# Side-chain replacements in a minibinder against a DinB-like domain-containing protein

The target is a DinB-like domain-containing protein.

Target sequence: MSFNLHKAIEVLERTPKVLTSLLEGLSDEWIYNNEGEETWSPFDVIGHLIHGEKTDWMVRTEVILSNGPDKTFAPFDRFAQFEQSKGKTISQLLEEFQKLRKNNLSILQSKHITDEDLNKTGIHPALGNTTLKHLLSTWVAHDLGHIAQISRVMAKQYKNDVGPWREYLAILDR

Starting minibinder: SNEMSPEATRFRREEHERLEEHQAERMAKGFGAAESLRAALDRERARGRRLGLTESEIDRIISEVADQVLM

All structures and changes in binding described here come from prediction, not from measurement.

## Q23R

Q23R, in binder helix 1, is disfavored by the calculation relative to the starting design. Gln23 rests against target Pro125 and Ala126, whereas arginine keeps only Ala126. Binder Leu70 also leaves Ala126, but Phe31 gains target Leu127 and the Met71 backbone bonds to target His124. These mixed changes offer no clear cause.

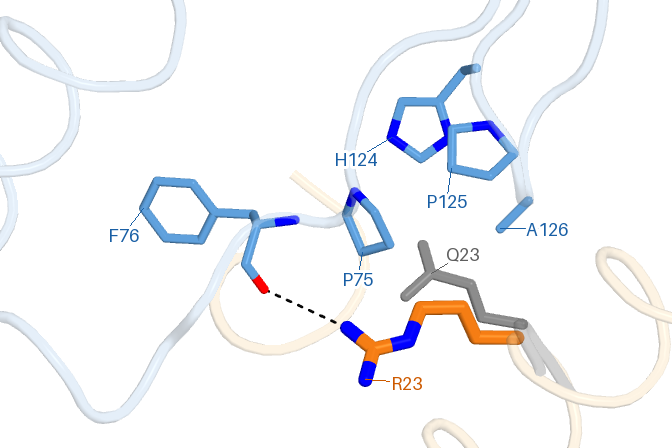
Q23R, with the old side chain in gray, the new one in orange and target Pro75, Phe76 and His124 to Ala126 in blue. The close-ups each come from a single predicted structure, whose polar contacts are dashed; the text goes by what most predictions agree on, which may be fewer bonds.

## R26D

R26D is computed to be strongly unfavorable. Arg26, in binder helix 1, lies against target Ala126 and hydrogen-bonds to its backbone. The mutant has no reliable bound model, plausibly because the short, acidic aspartate can neither reach as far nor donate that bond.

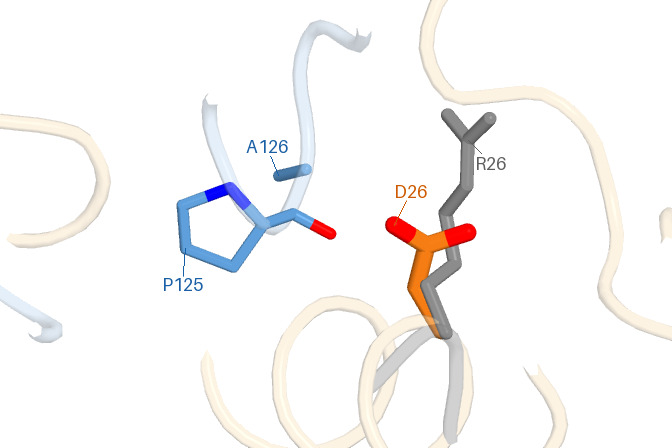
R26D overlaid on the earlier design's pose, beside target Pro125 and Ala126.

## E3F, R12H, L37K and R60E

With these replacements the modelled interface deteriorates sharply, and the binder's placement becomes uncertain. In the current lead, Glu3 grazes the target, Arg12 bonds to the backbone of target Glu38, and Leu37 meets target Leu127. Binder Arg60 pairs with target Glu35. Reversing that charge or putting lysine against a leucine could each be costly, but the effects cannot be separated.

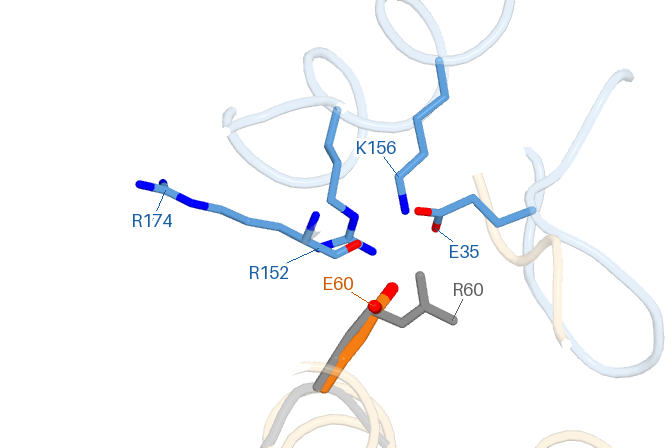
R60E overlaid on the earlier design's pose, near target Glu35, Arg152, Lys156 and Arg174.

## E3K, Q23E, R26L and R60T

The calculation strongly disfavors this mutant and finds no dependable complex. Leucine cannot reproduce the hydrogen bond from binder Arg26 to target Ala126. Threonine lacks the charge and length with which binder Arg60 engages target Glu35 and the Arg174 backbone. Either loss may matter, as may the altered charges at binder positions 3 and 23.

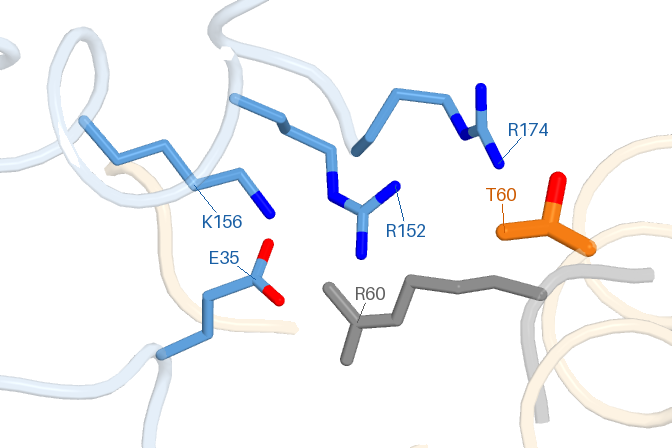
R60T with target Glu35, Arg152, Lys156 and Arg174.

## R13N, E64Q, D67N and L70S

This combination is computed to be highly unfavorable, leaving the binding mode unresolved. It removes the charges that pair binder Arg13 with target Glu37 and Glu38, and binder Glu64 with target Arg152. It also neutralizes Asp67, which bonds to target His48, His142 and His146, and shortens Leu70 beside target Ala126. The damage may be cumulative.

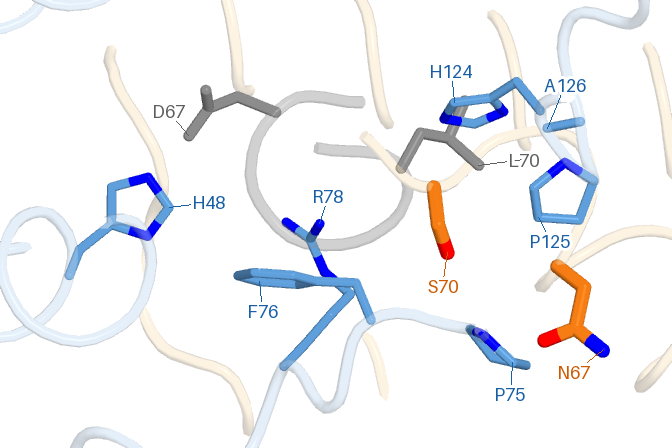
L70S and D67N among target His48, Phe76, Arg78, His124 and Ala126.

## N2R, H16L, V69L and M71F

The modelled interface deteriorates in this mutant. Binder Met71 nestles among target Asp56, Trp57, Phe76 and His142, its backbone bonded to target Arg60. Phenylalanine instead meets Thr138 and His142 and loses that bond, suggesting a displaced terminus. Both new leucines touch target Arg78, Arg2 makes no lasting contact, and binder Arg60 loses its bond to target Arg174. No replacement can be blamed individually.

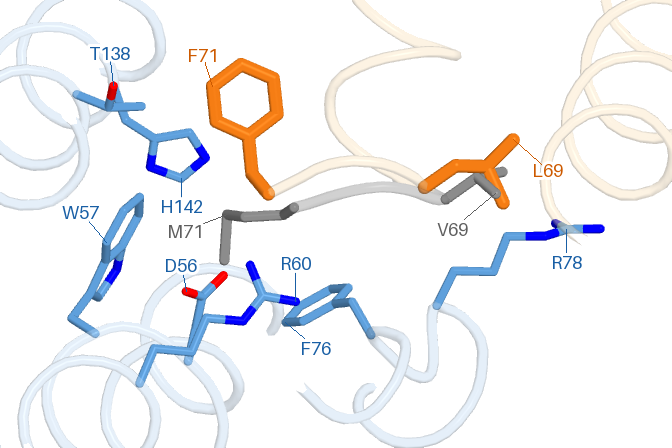
M71F and V69L with target Asp56, Trp57, Arg60, Phe76, Arg78, Thr138 and His142.

## N2D, V69A and L70D

These replacements are heavily disfavored by the calculation, which cannot place the binder reliably. Binder Asn2 and Val69 only brush the target, while Leu70 contacts target Ala126 and bonds through its backbone to His124. A carboxylate probably suits this largely nonpolar loop poorly, although the other replacements may contribute.

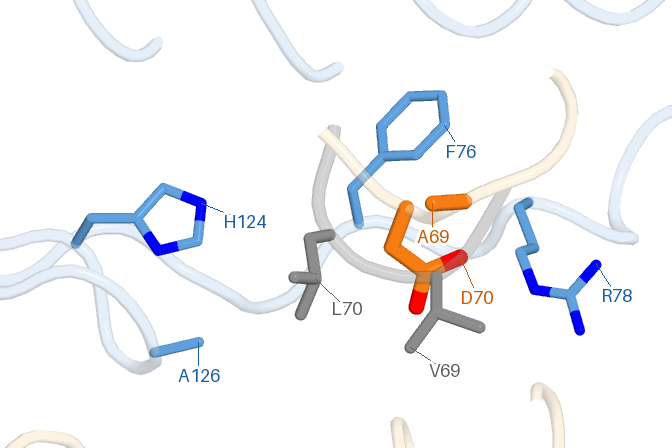
L70D and V69A beside target Phe76, Arg78, His124 and Ala126.

## R13T, H16D and R60E

This mutant is computed to be very unfavorable and yields no trustworthy complex. Binder Arg13 and Arg60 form salt bridges with the target's acidic loop at Glu35, Glu37 and Glu38, and binder His16 leans on target Arg78. Removing both arginines while adding acids may turn attraction to that loop into repulsion.

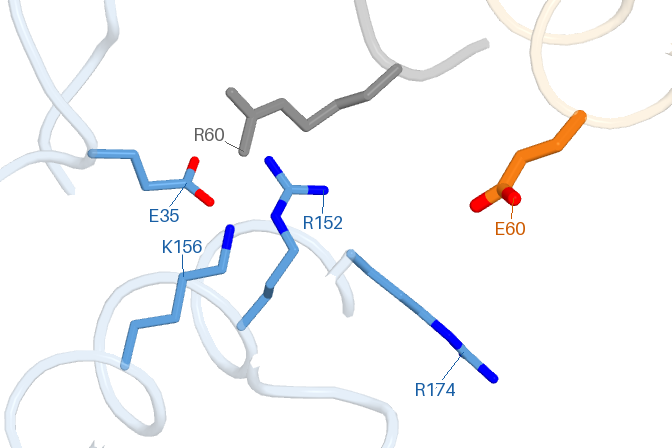
R60E superimposed on the earlier design's pose, with target Glu35, Arg152, Lys156 and Arg174.

## V69L

On its own, V69L is strongly disfavored by the calculation. Val69, in binder helix 3, only skims target Phe76 and Arg78, yet the mutant has no well-defined bound position. The contacts do not explain this, particularly as the same leucine is compatible with a modelled complex alongside N2R, H16L and M71F.

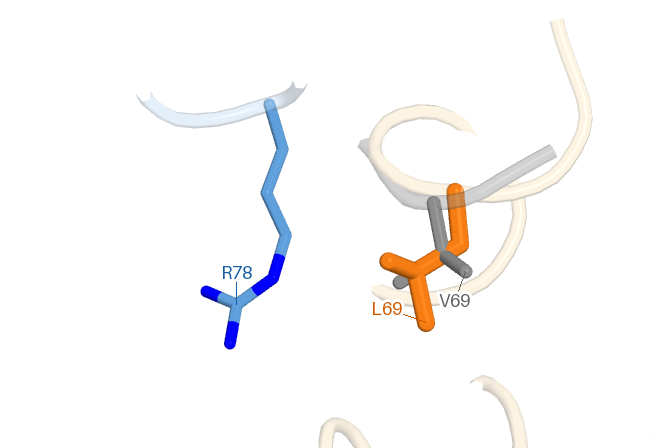
V69L next to target Arg78.

## N2E, Q23E, R26F and M71H

The modelled interface deteriorates severely, and no credible complex emerges. Phenylalanine cannot supply binder Arg26's hydrogen bond to target Ala126, and histidine brings a polar ring to the terminal position beside target Trp57 and Phe76. The two added acids may share the blame.

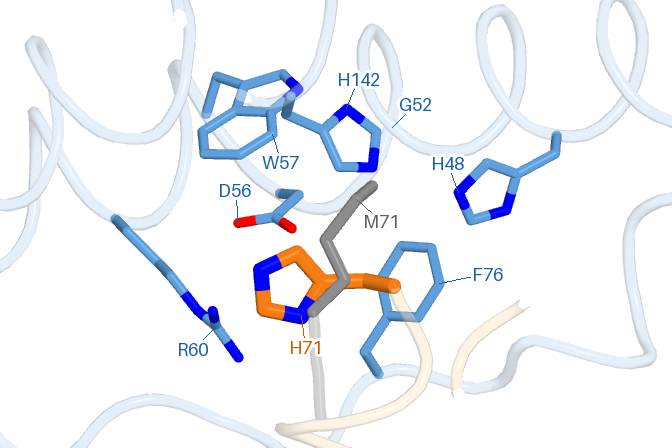
M71H with target His48, Asp56, Trp57, Phe76 and His142.

## H16F, M27A and L37I

The modelled interface improves, and this mutant becomes the current lead. Binder Phe16 lies against target Arg78 as histidine does, possibly favoring a cation–π interaction. Ile37, in helix 2, keeps target Leu127 and adds Ala126. Ala27 gives up most of methionine's contact with target Pro75 and Pro125. Elsewhere, the binder's Met71 backbone gains a bond to target His124. The credit belongs to the set as a whole.

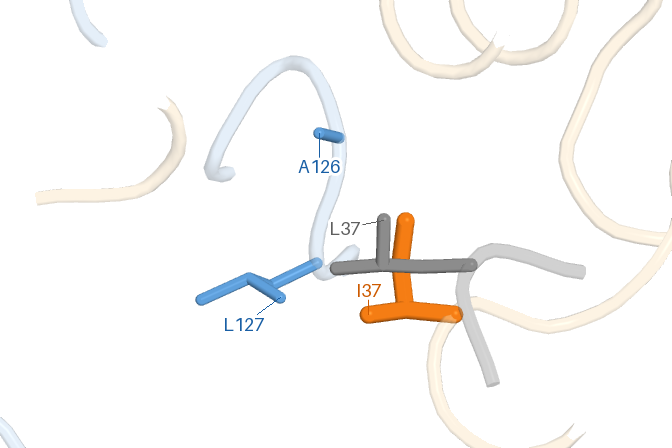
L37I beside target Ala126 and Leu127.

## Q23H

Q23H is computed to be unfavorable against the current lead. Histidine keeps glutamine's contact with target Ala126 and adds Pro125, while binder Arg12 loses its bond to the target Glu38 backbone. The local contacts do not account for the decline.

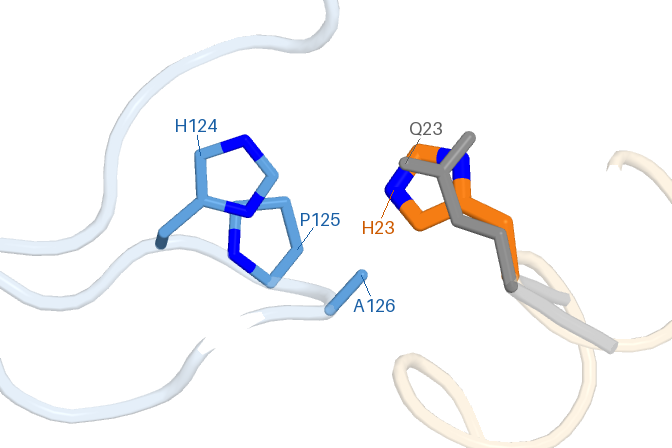
Q23H with target His124, Pro125 and Ala126.

## N2Q, E3H, Q23R and G32A

This mutant is favored by the calculation, and all four replacements are carried forward. In the binder's N-terminal loop, Gln2 gives up asparagine's contacts with target Glu35, Lys156 and Gln157, and His3 only grazes Glu35 and Gly36. Arg23 stays against target Ala126, and Ala32 makes no lasting contact. Binder Gln68 gains a hydrogen bond to target Arg78 and Leu70 reaches target Leu127, though binder Arg60 loses its salt bridge. The benefit may therefore be indirect, and since Q23R alone is disfavored in the starting design, it need not be helping here.

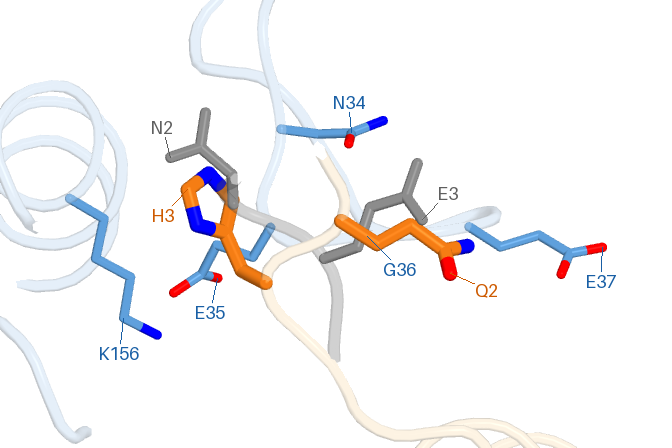
N2Q and E3H, with the old binder overlaid on the new pose, near target Asn34 to Glu37 and Lys156.

## E20Q, R26K and D67N

These replacements are computed to be strongly unfavorable. Binder Gln20 loses glutamate's salt bridge with target Arg78, whereas Lys26 and Asn67 preserve their predecessors' hydrogen bonds. The broken bridge is the most visible explanation, but neutralizing Asp67 could also weaken its bonds to the target histidines.

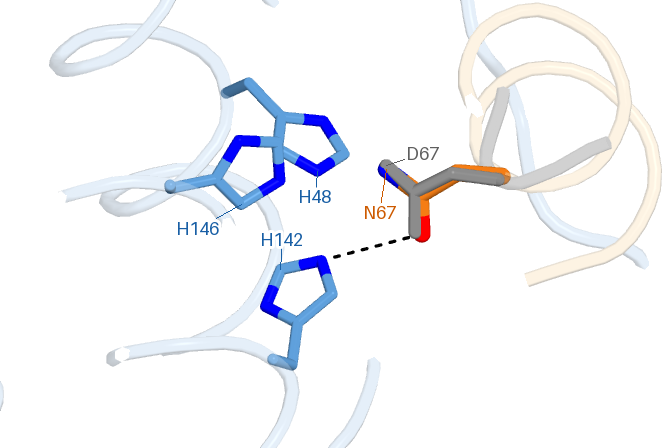
D67N among target His48, His142 and His146.

## F31Y, R60Q and L70T

The modelled interface deteriorates markedly. Tyr31, in a binder loop, gains hydrogen bonds to the backbone of target His124 and Pro125. However, Gln60 loses arginine's bond to target Arg174, binder Thr70 and Ile37 both leave target Leu127, and Asp67 loses target His142. Together these losses apparently outweigh the new bonds.

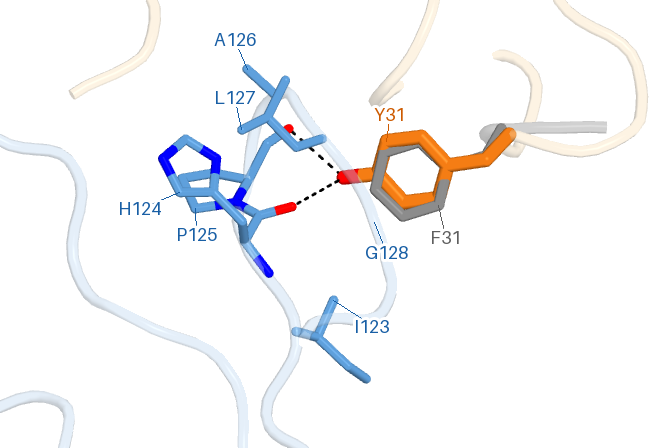
F31Y along target Ile123 to Gly128.

## M4E

M4E is favored by the calculation and joins the current lead. Binder Met4 only brushes target Glu35, Gly36 and Thr39, whereas Glu4 forms a backbone-to-backbone hydrogen bond with Glu35. Binder His3 also settles against target Gly36. Because the new bond uses no side chain, the gain probably reflects a better-seated N-terminal loop rather than charge pairing.

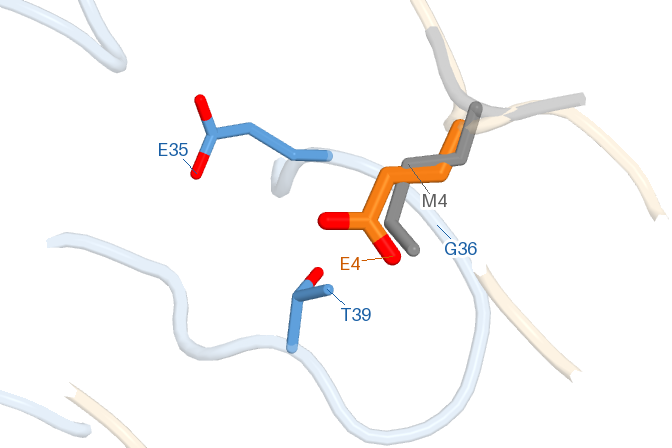
M4E beside target Glu35, Gly36 and Thr39.

## M71A

M71A is computed to be about neutral, so methionine stays. Alanine loses target His48, Asp56, Trp57 and His142 but keeps Phe76 and the backbone bonds to target Arg60 and His124. The terminal backbone thus seems to matter more than side-chain bulk, consistent with the lost bond in the disfavored Phe71 mutant.

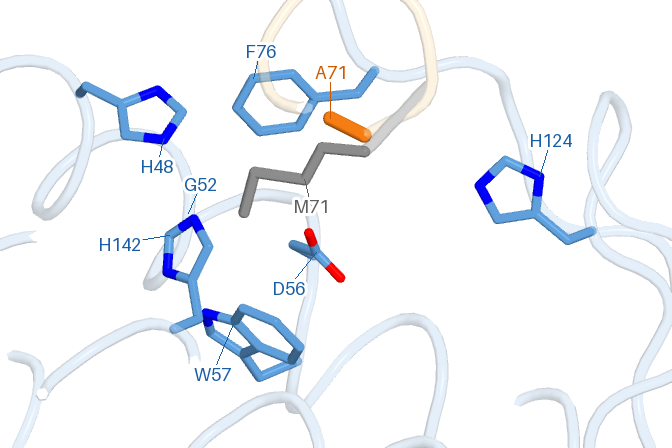
M71A with target His48, Asp56, Trp57, Phe76, His124 and His142.

## The final design and what the predictions favor

The best design carries N2Q, E3H, M4E, H16F, Q23R, M27A, G32A and L37I. Its interface is confidently modelled and computed to be far more favorable than the starting one.

Final minibinder: SQHESPEATRFRREEFERLEEHRAERAAKGFAAAESIRAALDRERARGRRLGLTESEIDRIISEVADQVLM

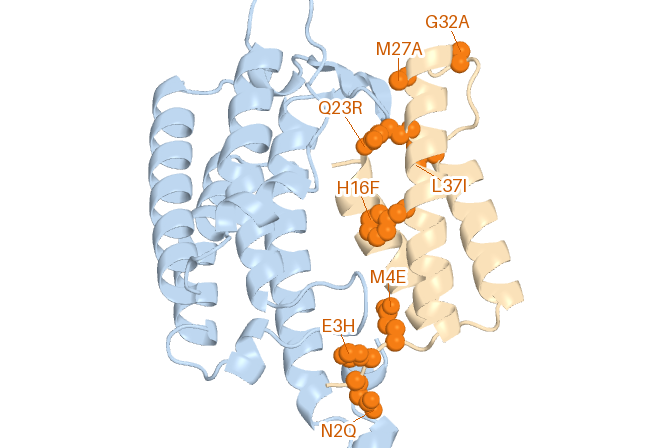
The final complex, with the target in pale blue, the binder in pale orange and the replaced side chains as orange spheres.

In helix 3, the predictions favor keeping Asp67 against the target's histidine cluster, Glu64 paired with target Arg152, and Arg60 reaching the target Arg174 backbone. In helix 1, they favor Arg12 and Arg13 facing the target's acidic loop, an aromatic residue at 16 and an acid at 20 around target Arg78, and a long hydrogen-bond donor at 26 for the target Ala126 backbone. Nonpolar Phe31, Ile37 and Leu70 cover target Leu127. Binder positions 4 and 71 appear to contribute mainly through their backbones.

The predictions disfavor aspartate at 26, leucine at 69, and arginine or histidine introduced alone at 23. They also disfavor mutants that strip the helices' paired charges or put polar side chains at 37 or 70, although that evidence comes only from combined replacements.